Nanobody design against a RelE/ParE family toxin

Target, a type II toxin-antitoxin system RelE/ParE family toxin from Pseudomonadota: MLYNQAMKGITPIHWIGSAKEELLDFPRDAIKSAGYQLHRLQTGNEPMDWKLLNNLGKGITGVFEIRIWEDKSTFRIAAVTKTTDVVTVLHCWHKKTQKIAKHNIDMIVTRYKEAKDN

Starting nanobody: QVQLQESGGGLVQPGGSLRLSCAASGSDDDIWYEGWYRQPPGKQREWVATISSTGDTFYADSVKGRFAISRDNAKNTVYLQMNDLKPEDTAVYYCNAYLVDDPSWGQGTQVTVSS

This is the structural model for those sequences.
Amino acid sequence: MLYNQAMKGITPIHWIGSAKEELLDFPRDAIKSAGYQLHRLQTGNEPMDWKLLNNLGKGITGVFEIRIWEDKSTFRIAAVTKTTDVVTVLHCWHKKTQKIAKHNIDMIVTRYKEAKDN
Amino acid sequence: QVQLQESGGGLVQPGGSLRLSCAASGSDDDIWYEGWYRQPPGKQREWVATISSTGDTFYADSVKGRFAISRDNAKNTVYLQMNDLKPEDTAVYYCNAYLVDDPSWGQGTQVTVSS
Repeated sequence: MLYNQAMKGITPIHWIGSAKEELLDFPRDAIKSAGYQLHRLQTGNEPMDWKLLNNLGKGITGVFEIRIWEDKSTFRIAAVTKTTDVVTVLHCWHKKTQKIAKHNIDMIVTRYKEAKDN
Repeated sequence: QVQLQESGGGLVQPGGSLRLSCAASGSDDDIWYEGWYRQPPGKQREWVATISSTGDTFYADSVKGRFAISRDNAKNTVYLQMNDLKPEDTAVYYCNAYLVDDPSWGQGTQVTVSS
């Protein structure tokens, strides 16, 4: 959606599938916190709380999760930055368990491949 | 709907200062960033500075140390204080605000730095 309006000095976001709608489903304060973390990526900084996601399958590298803590709940954004040219957001979800549920992993993998093939 | 109105542009000599203002009207409950961008003659629009709803600030390398972005919540206005201006700062300056679905943009104010 916003990917096609590149401006110098700020990296655009490429939302895969319904990832933007997933983010906008977060509580208001979580959306604001997510926006801050994404803006840090867009301006060449690291998010304040993130972790590399390993073991997503063969050929899947560079995927990380941004961790959002709001109202005793945690939310996650899975993203990949292949270059400084685009911040690709793959999936956003409300984390309800200590481990990432399989359906979220499957969504991340599917959208990673979708982003690579297009 | 947020409406943005810039002011404060003008002609200034190198080394001078200007303060740009961006007054916002309408609902801004969904805004999480306000910022300044500029479009130099014949070039694409480029990011200058951003301020978050919690007051965190970000600057492009080319203006860091010379420009300062700030927000007056009582006036619903964002400022860009520009010091030590250089000819390469000549541009139309735009403010924007990120809303839930789309950024809102002002119409722009011209800054010209010329000896």

The site has two main parts. The nanobody's CDRs cover a helical surface that includes target Arg28, Lys32, Tyr36 and His39, while its framework lies along a loop containing target Met7 and Lys8. Numbering is sequential along each chain and follows no antibody scheme. All structures and binding effects here are computed, and none is measured. Each variant is made from, and compared with, the best design so far, called the parent.

Introduced into the binder, D101L improves predicted affinity. In CDR3, Asp101 only grazes target Lys20, and the leucine grazes target Leu24. The pose also shifts, giving binder Asp30 a salt bridge to target Lys32, so the benefit may be partly indirect. This variant becomes the parent.

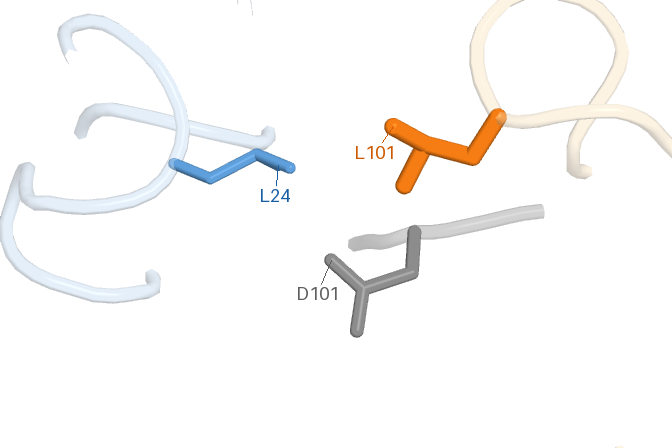
D101L near target Leu24, with the old binder laid onto the new pose, the old side chain gray, the new one orange and the target blue. Throughout, dashed lines are the polar contacts of just the one model drawn; the text counts only contacts that most of the models share.

In models of the complex, the D29I+D30G+T50S+F58H variant binds far less favorably than the parent. It cannot be placed reliably on the target. The mutations replace side chains that form salt bridges with target Arg28 and Lys32, hydrogen-bond to His39 and cover the helix from Tyr36 to Thr43, so no single loss can be blamed.

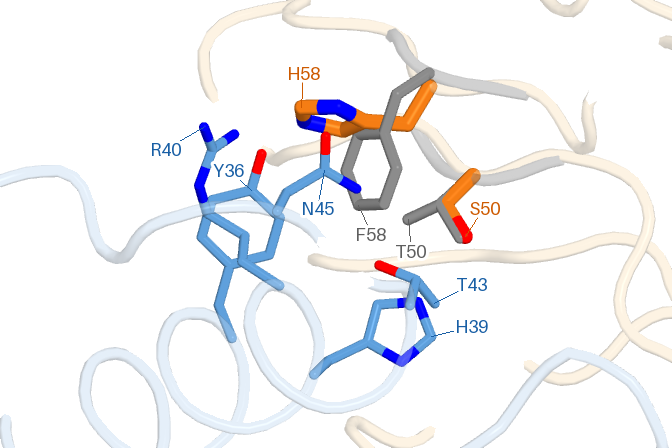
F58H and T50S, laid onto the parent's pose, near target Tyr36, His39, Arg40 and Thr43.

When introduced into this binder, F58I improves predicted binding. In CDR2, Phe58 spans target Tyr36, His39, Arg40 and Thr43, whereas isoleucine keeps only the last two. Binder Trp32 and Tyr33 both gain contact with target Gly35, suggesting that the smaller side chain lets CDR1 settle against the helix, although Asp30 loses its bridge to target Lys32. F58I is carried forward.

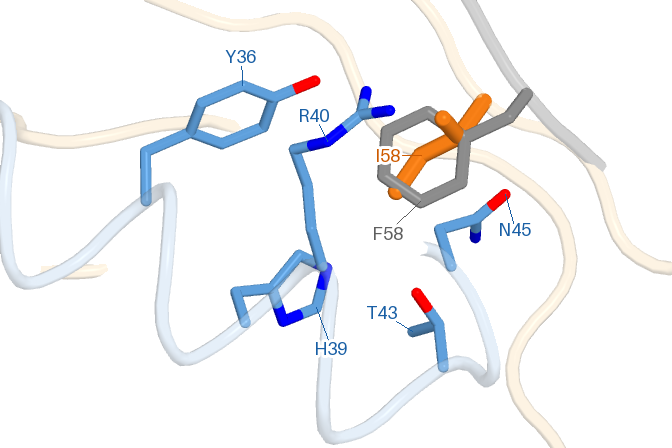
F58I beside target Tyr36, His39, Arg40 and Thr43.

For the I31L+Y33T+I58S+N96S variant, binding is expected to deteriorate. Binder Tyr33 lies against target Gly35, Tyr36 and His39, but threonine hardly reaches the helix, and Ser58 loses the isoleucine's contacts as the pose shifts. Lost packing is the likely cause, since binder positions 31 and 96 make little or no contact either way.

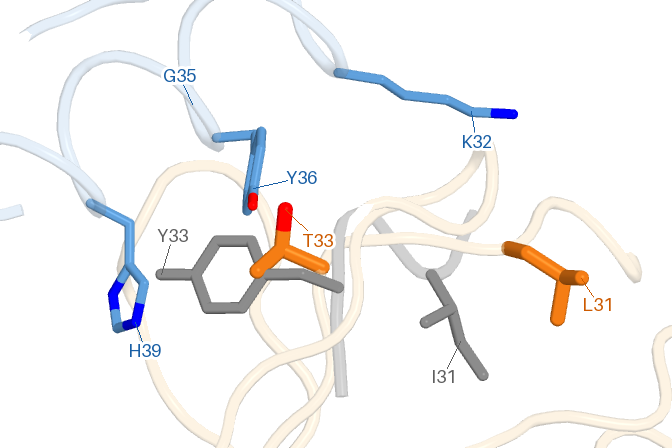
Y33T and I31L near target Lys32, Gly35, Tyr36 and His39.

Predicted affinity for the D29N+D30E+W32F+P103L variant stays about the same. The CDR1 mutations preserve most interactions: Asn29 keeps a backbone hydrogen bond to target Lys32, Glu30 still pairs with target Arg28, and Phe32 rests on target Ile31 and Lys32. Binder Leu103 finds no lasting contact. The parent is retained.

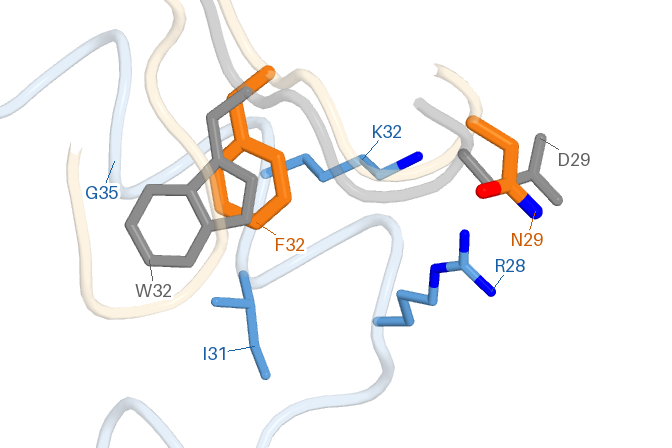
W32F and D29N beside target Arg28, Ile31, Lys32 and Gly35.

Introduced alone, P103Y roughly conserves predicted affinity. In CDR3, Pro103 has no stable partner, while tyrosine reaches target Tyr3 and Met7. The added contact brings no clear benefit, and the parent stands.

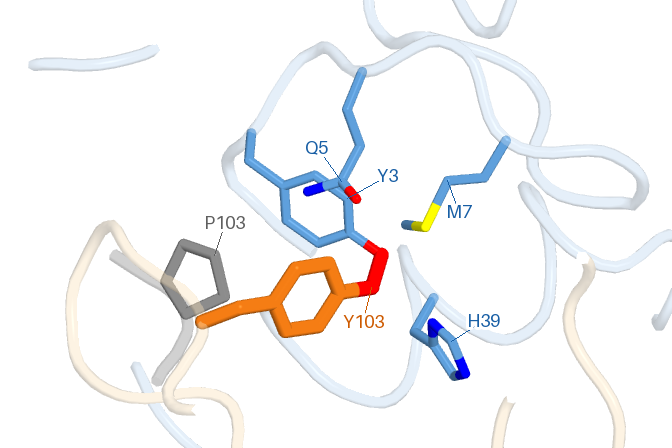
P103Y near target Tyr3, Gln5 and Met7.

In the modelled complex, the T50K variant binds far less favorably than the parent. Thr50 in CDR2 sits against target Tyr36 and hydrogen-bonds to His39; with lysine, no convincing binding arrangement emerges. A long, charged side chain probably cannot fit where the short hydroxyl-bearing one does.

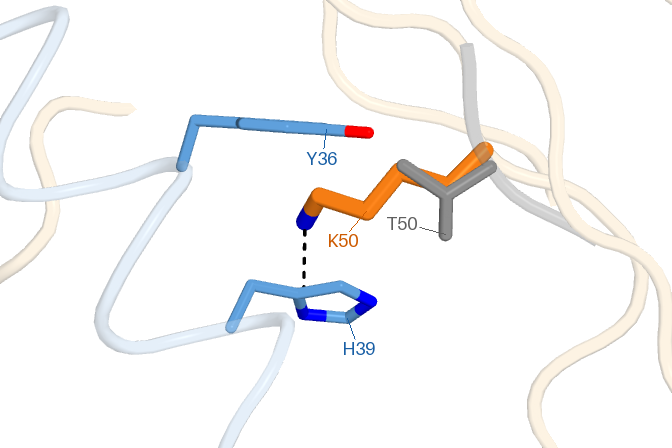
T50K beside target Tyr36 and His39.

Placed in this binder, I58L has little effect on predicted binding and is not kept. Leucine holds on to target Arg40 and trades Thr43 for Tyr36 and Asn45. This patch appears to accept either aliphatic shape.

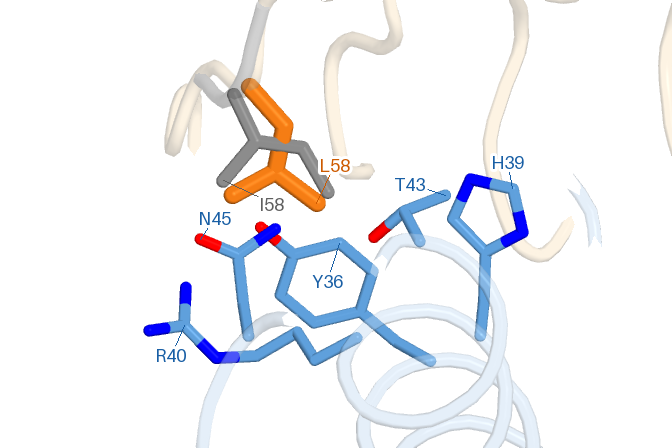
I58L near target Tyr36, Arg40, Thr43 and Asn45.

For the P103H variant, binding is expected to persist essentially unchanged. Histidine touches target Met7, which proline does not steadily reach, but again a ring here is not enough to displace the parent.

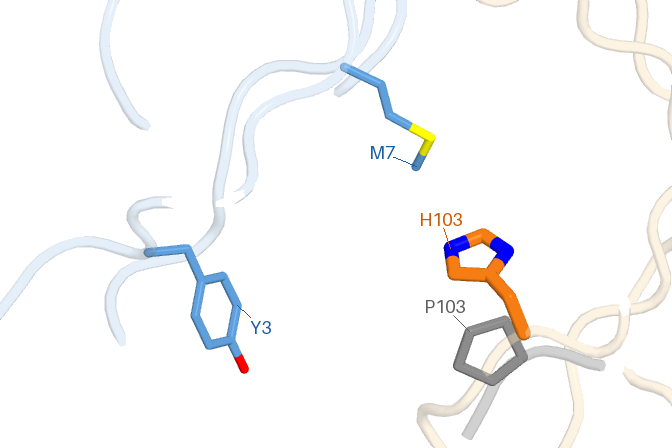
P103H beside target Tyr3 and Met7.

Predicted affinity for the L101I variant holds about level. In this parent Leu101 only brushes target Lys20, so there is probably little to lose when isoleucine makes no steady contact. Binder Tyr98 picks up target Met1. Leucine stays.

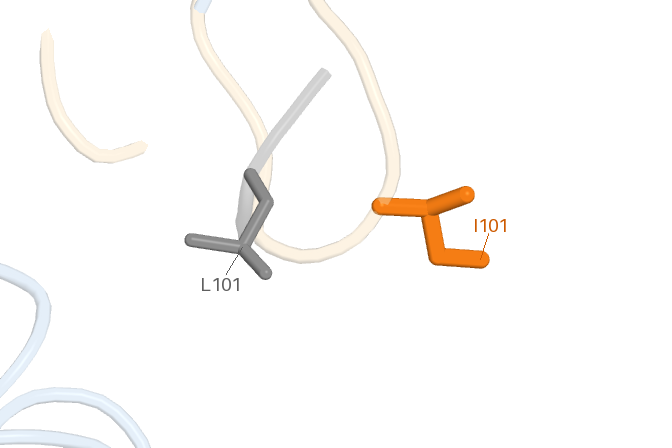
L101I, with the old binder laid onto the new pose and no target residue close enough to draw.

Introduced together, D28V+E34M+L101D+P103N leave predicted affinity about where it was and are not adopted. The restored Asp101 forms a salt bridge with target Lys20, while the other mutated positions have no regular contact before or after. That bridge may make up for the leucine, which is evidently not preferred in every setting.

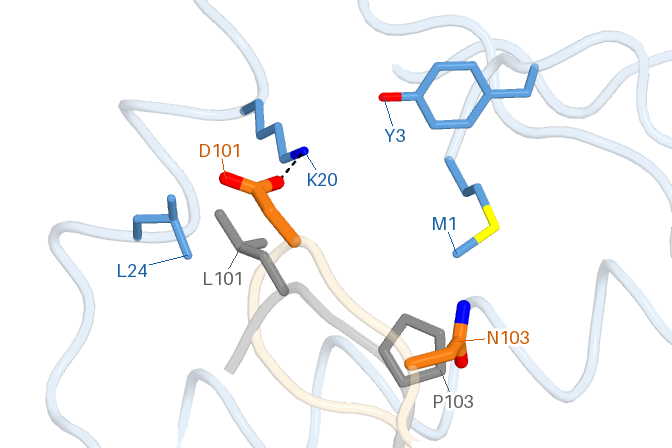
L101D and P103N near target Met1, Tyr3, Lys20 and Leu24.

In the computed complex, the D30G variant binds about as favorably as the parent, which is kept. Glycine gives up the salt bridge and only skims target Arg28 and Lys32. The charge pair seems dispensable, as often happens where water competes for both partners.

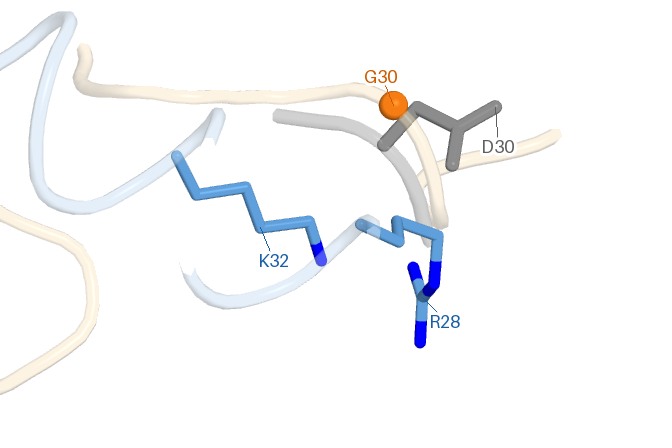
D30G beside target Arg28 and Lys32.

When introduced into this binder, Y33F+T50F+S52N+Y98F severely impairs predicted binding. Binder Phe50 contacts target Ile10, His39 and Thr43 but cannot make threonine's hydrogen bond, and Phe33 loses target Gly35. Asn52 still meets target Tyr36, and Phe98 just reaches target Tyr3. Given T50K, position 50 is the leading suspect, though this variant does not isolate it.

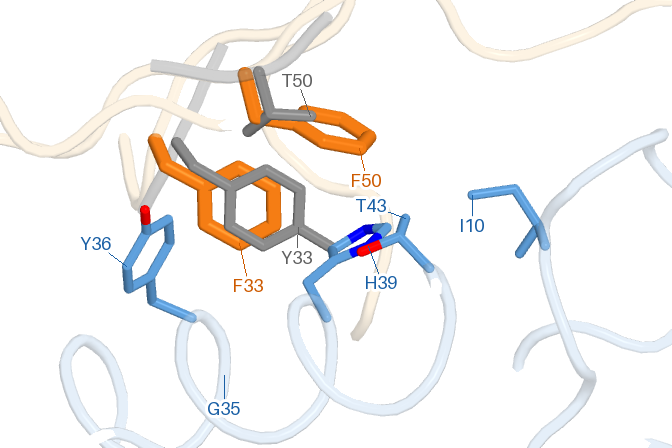
Y33F and T50F near target Ile10, Gly35, Tyr36, His39 and Thr43.

For the D28I+V100N+D102R+P103Y variant, binding is predicted to improve. Binder Tyr103 lies against target Gln5 and Met7, and framework Glu46 gains a salt bridge to target Lys8. The other mutated positions make no steady contact before or after, and P103Y alone is neutral, so the contacts do not fully explain the gain. Removing two negative charges may contribute. All four mutations enter the parent.

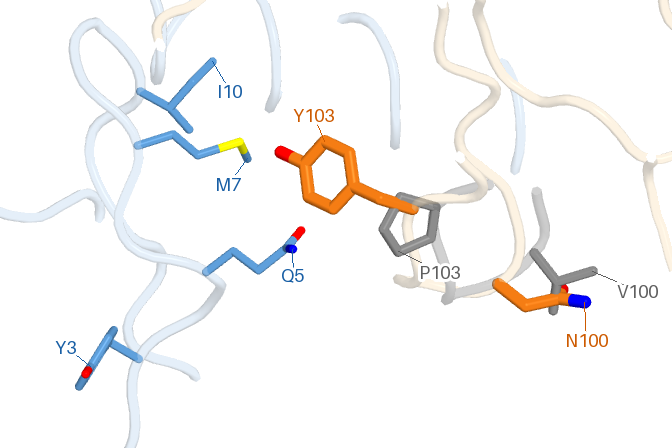
P103Y and V100N near target Tyr3, Gln5, Met7 and Ile10.

Predicted affinity for the S52I variant barely moves. Serine and isoleucine at this CDR2 position both rest against target Tyr36, and binder Gln44 gains a hydrogen bond to the backbone of target Ala6. The extra hydrophobic bulk apparently adds little, and serine stays.

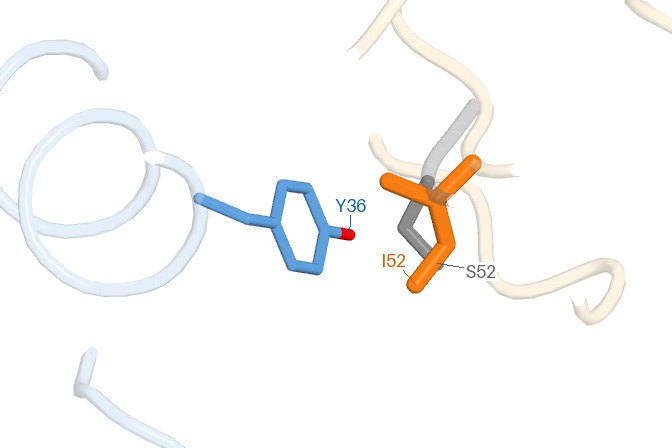
S52I beside target Tyr36.

Introduced into the parent, D56G+I58L+N100V+L101D compromises predicted affinity. Binder Asp56 hydrogen-bonds to target Tyr36, pairs with Arg40 and touches Met48, nearly all of which glycine forfeits. Binder Leu101 now lies against target Trp15, Lys20 and Leu24, of which aspartate keeps only Lys20, with a salt bridge. Either loss could be responsible, whereas I58L is neutral in the earlier parent and Val100 merely grazes target Leu24.

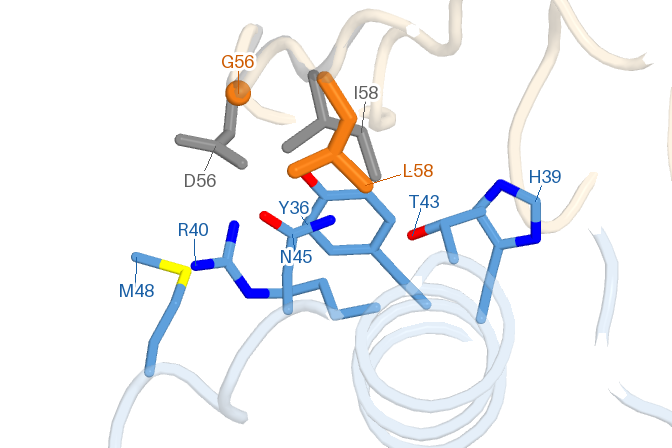
I58L and D56G near target Tyr36, Arg40, Asn45 and Met48.

In models of the complex, the D29E variant binds about as favorably as the parent and is not kept. The backbone hydrogen bond to target Lys32 persists and another forms to Arg28, while binder Glu46 loses its bridge to target Lys8. Bonding through the backbone probably explains the tolerance for a longer side chain.

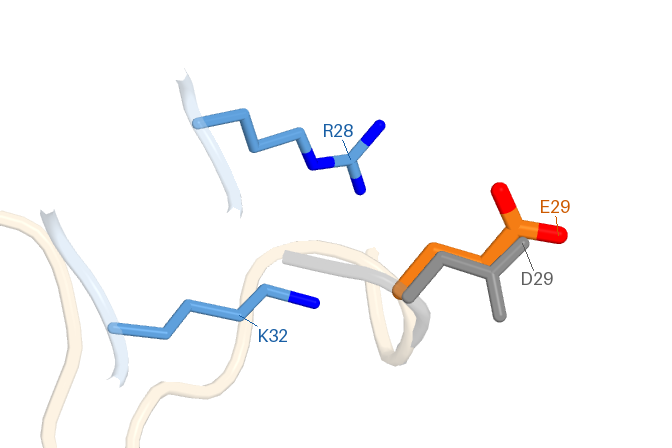
D29E beside target Arg28 and Lys32.

The best design carries D28I+F58I+V100N+D101L+D102R+P103Y. It is predicted to bind far better than the starting nanobody, with a confidently modelled interface.

Final sequence: QVQLQESGGGLVQPGGSLRLSCAASGSIDDIWYEGWYRQPPGKQREWVATISSTGDTIYADSVKGRFAISRDNAKNTVYLQMNDLKPEDTAVYYCNAYLNLRYSWGQGTQVTVSS

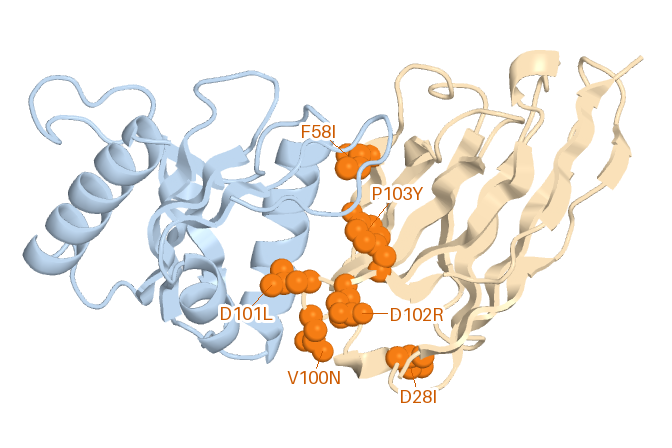
The final complex, with the target pale blue, the binder pale orange and the side chains that differ from the start as orange spheres.

Against this target, the predictions favor a close fit around its Tyr36, His39 and Arg40. On the binder, that means a small hydrogen-bonding threonine at 50, a tyrosine at 33, an aspartate at 56 facing target Arg40, and isoleucine or leucine rather than phenylalanine at 58. The evidence for positions 33 and 56 comes only from combined mutations. An aromatic at binder position 32 covers target Ile31 and Lys32, while binder positions 29, 30 and 52 tolerate some change.

In CDR3, the predictions favor Leu101 toward target Trp15 and Leu24, depending on context, and Tyr103 toward target Met7 when accompanied by D28I+V100N+D102R. Framework Tyr37, Gln44 through Trp47, and Trp105 hold the target's Met7 and Lys8 loop through packing and backbone hydrogen bonds, though no variant tests them. The main things to avoid are a long, charged or bulky residue at binder position 50 and cutting back the side chains at 33, 56 and 58 until they no longer reach the helix.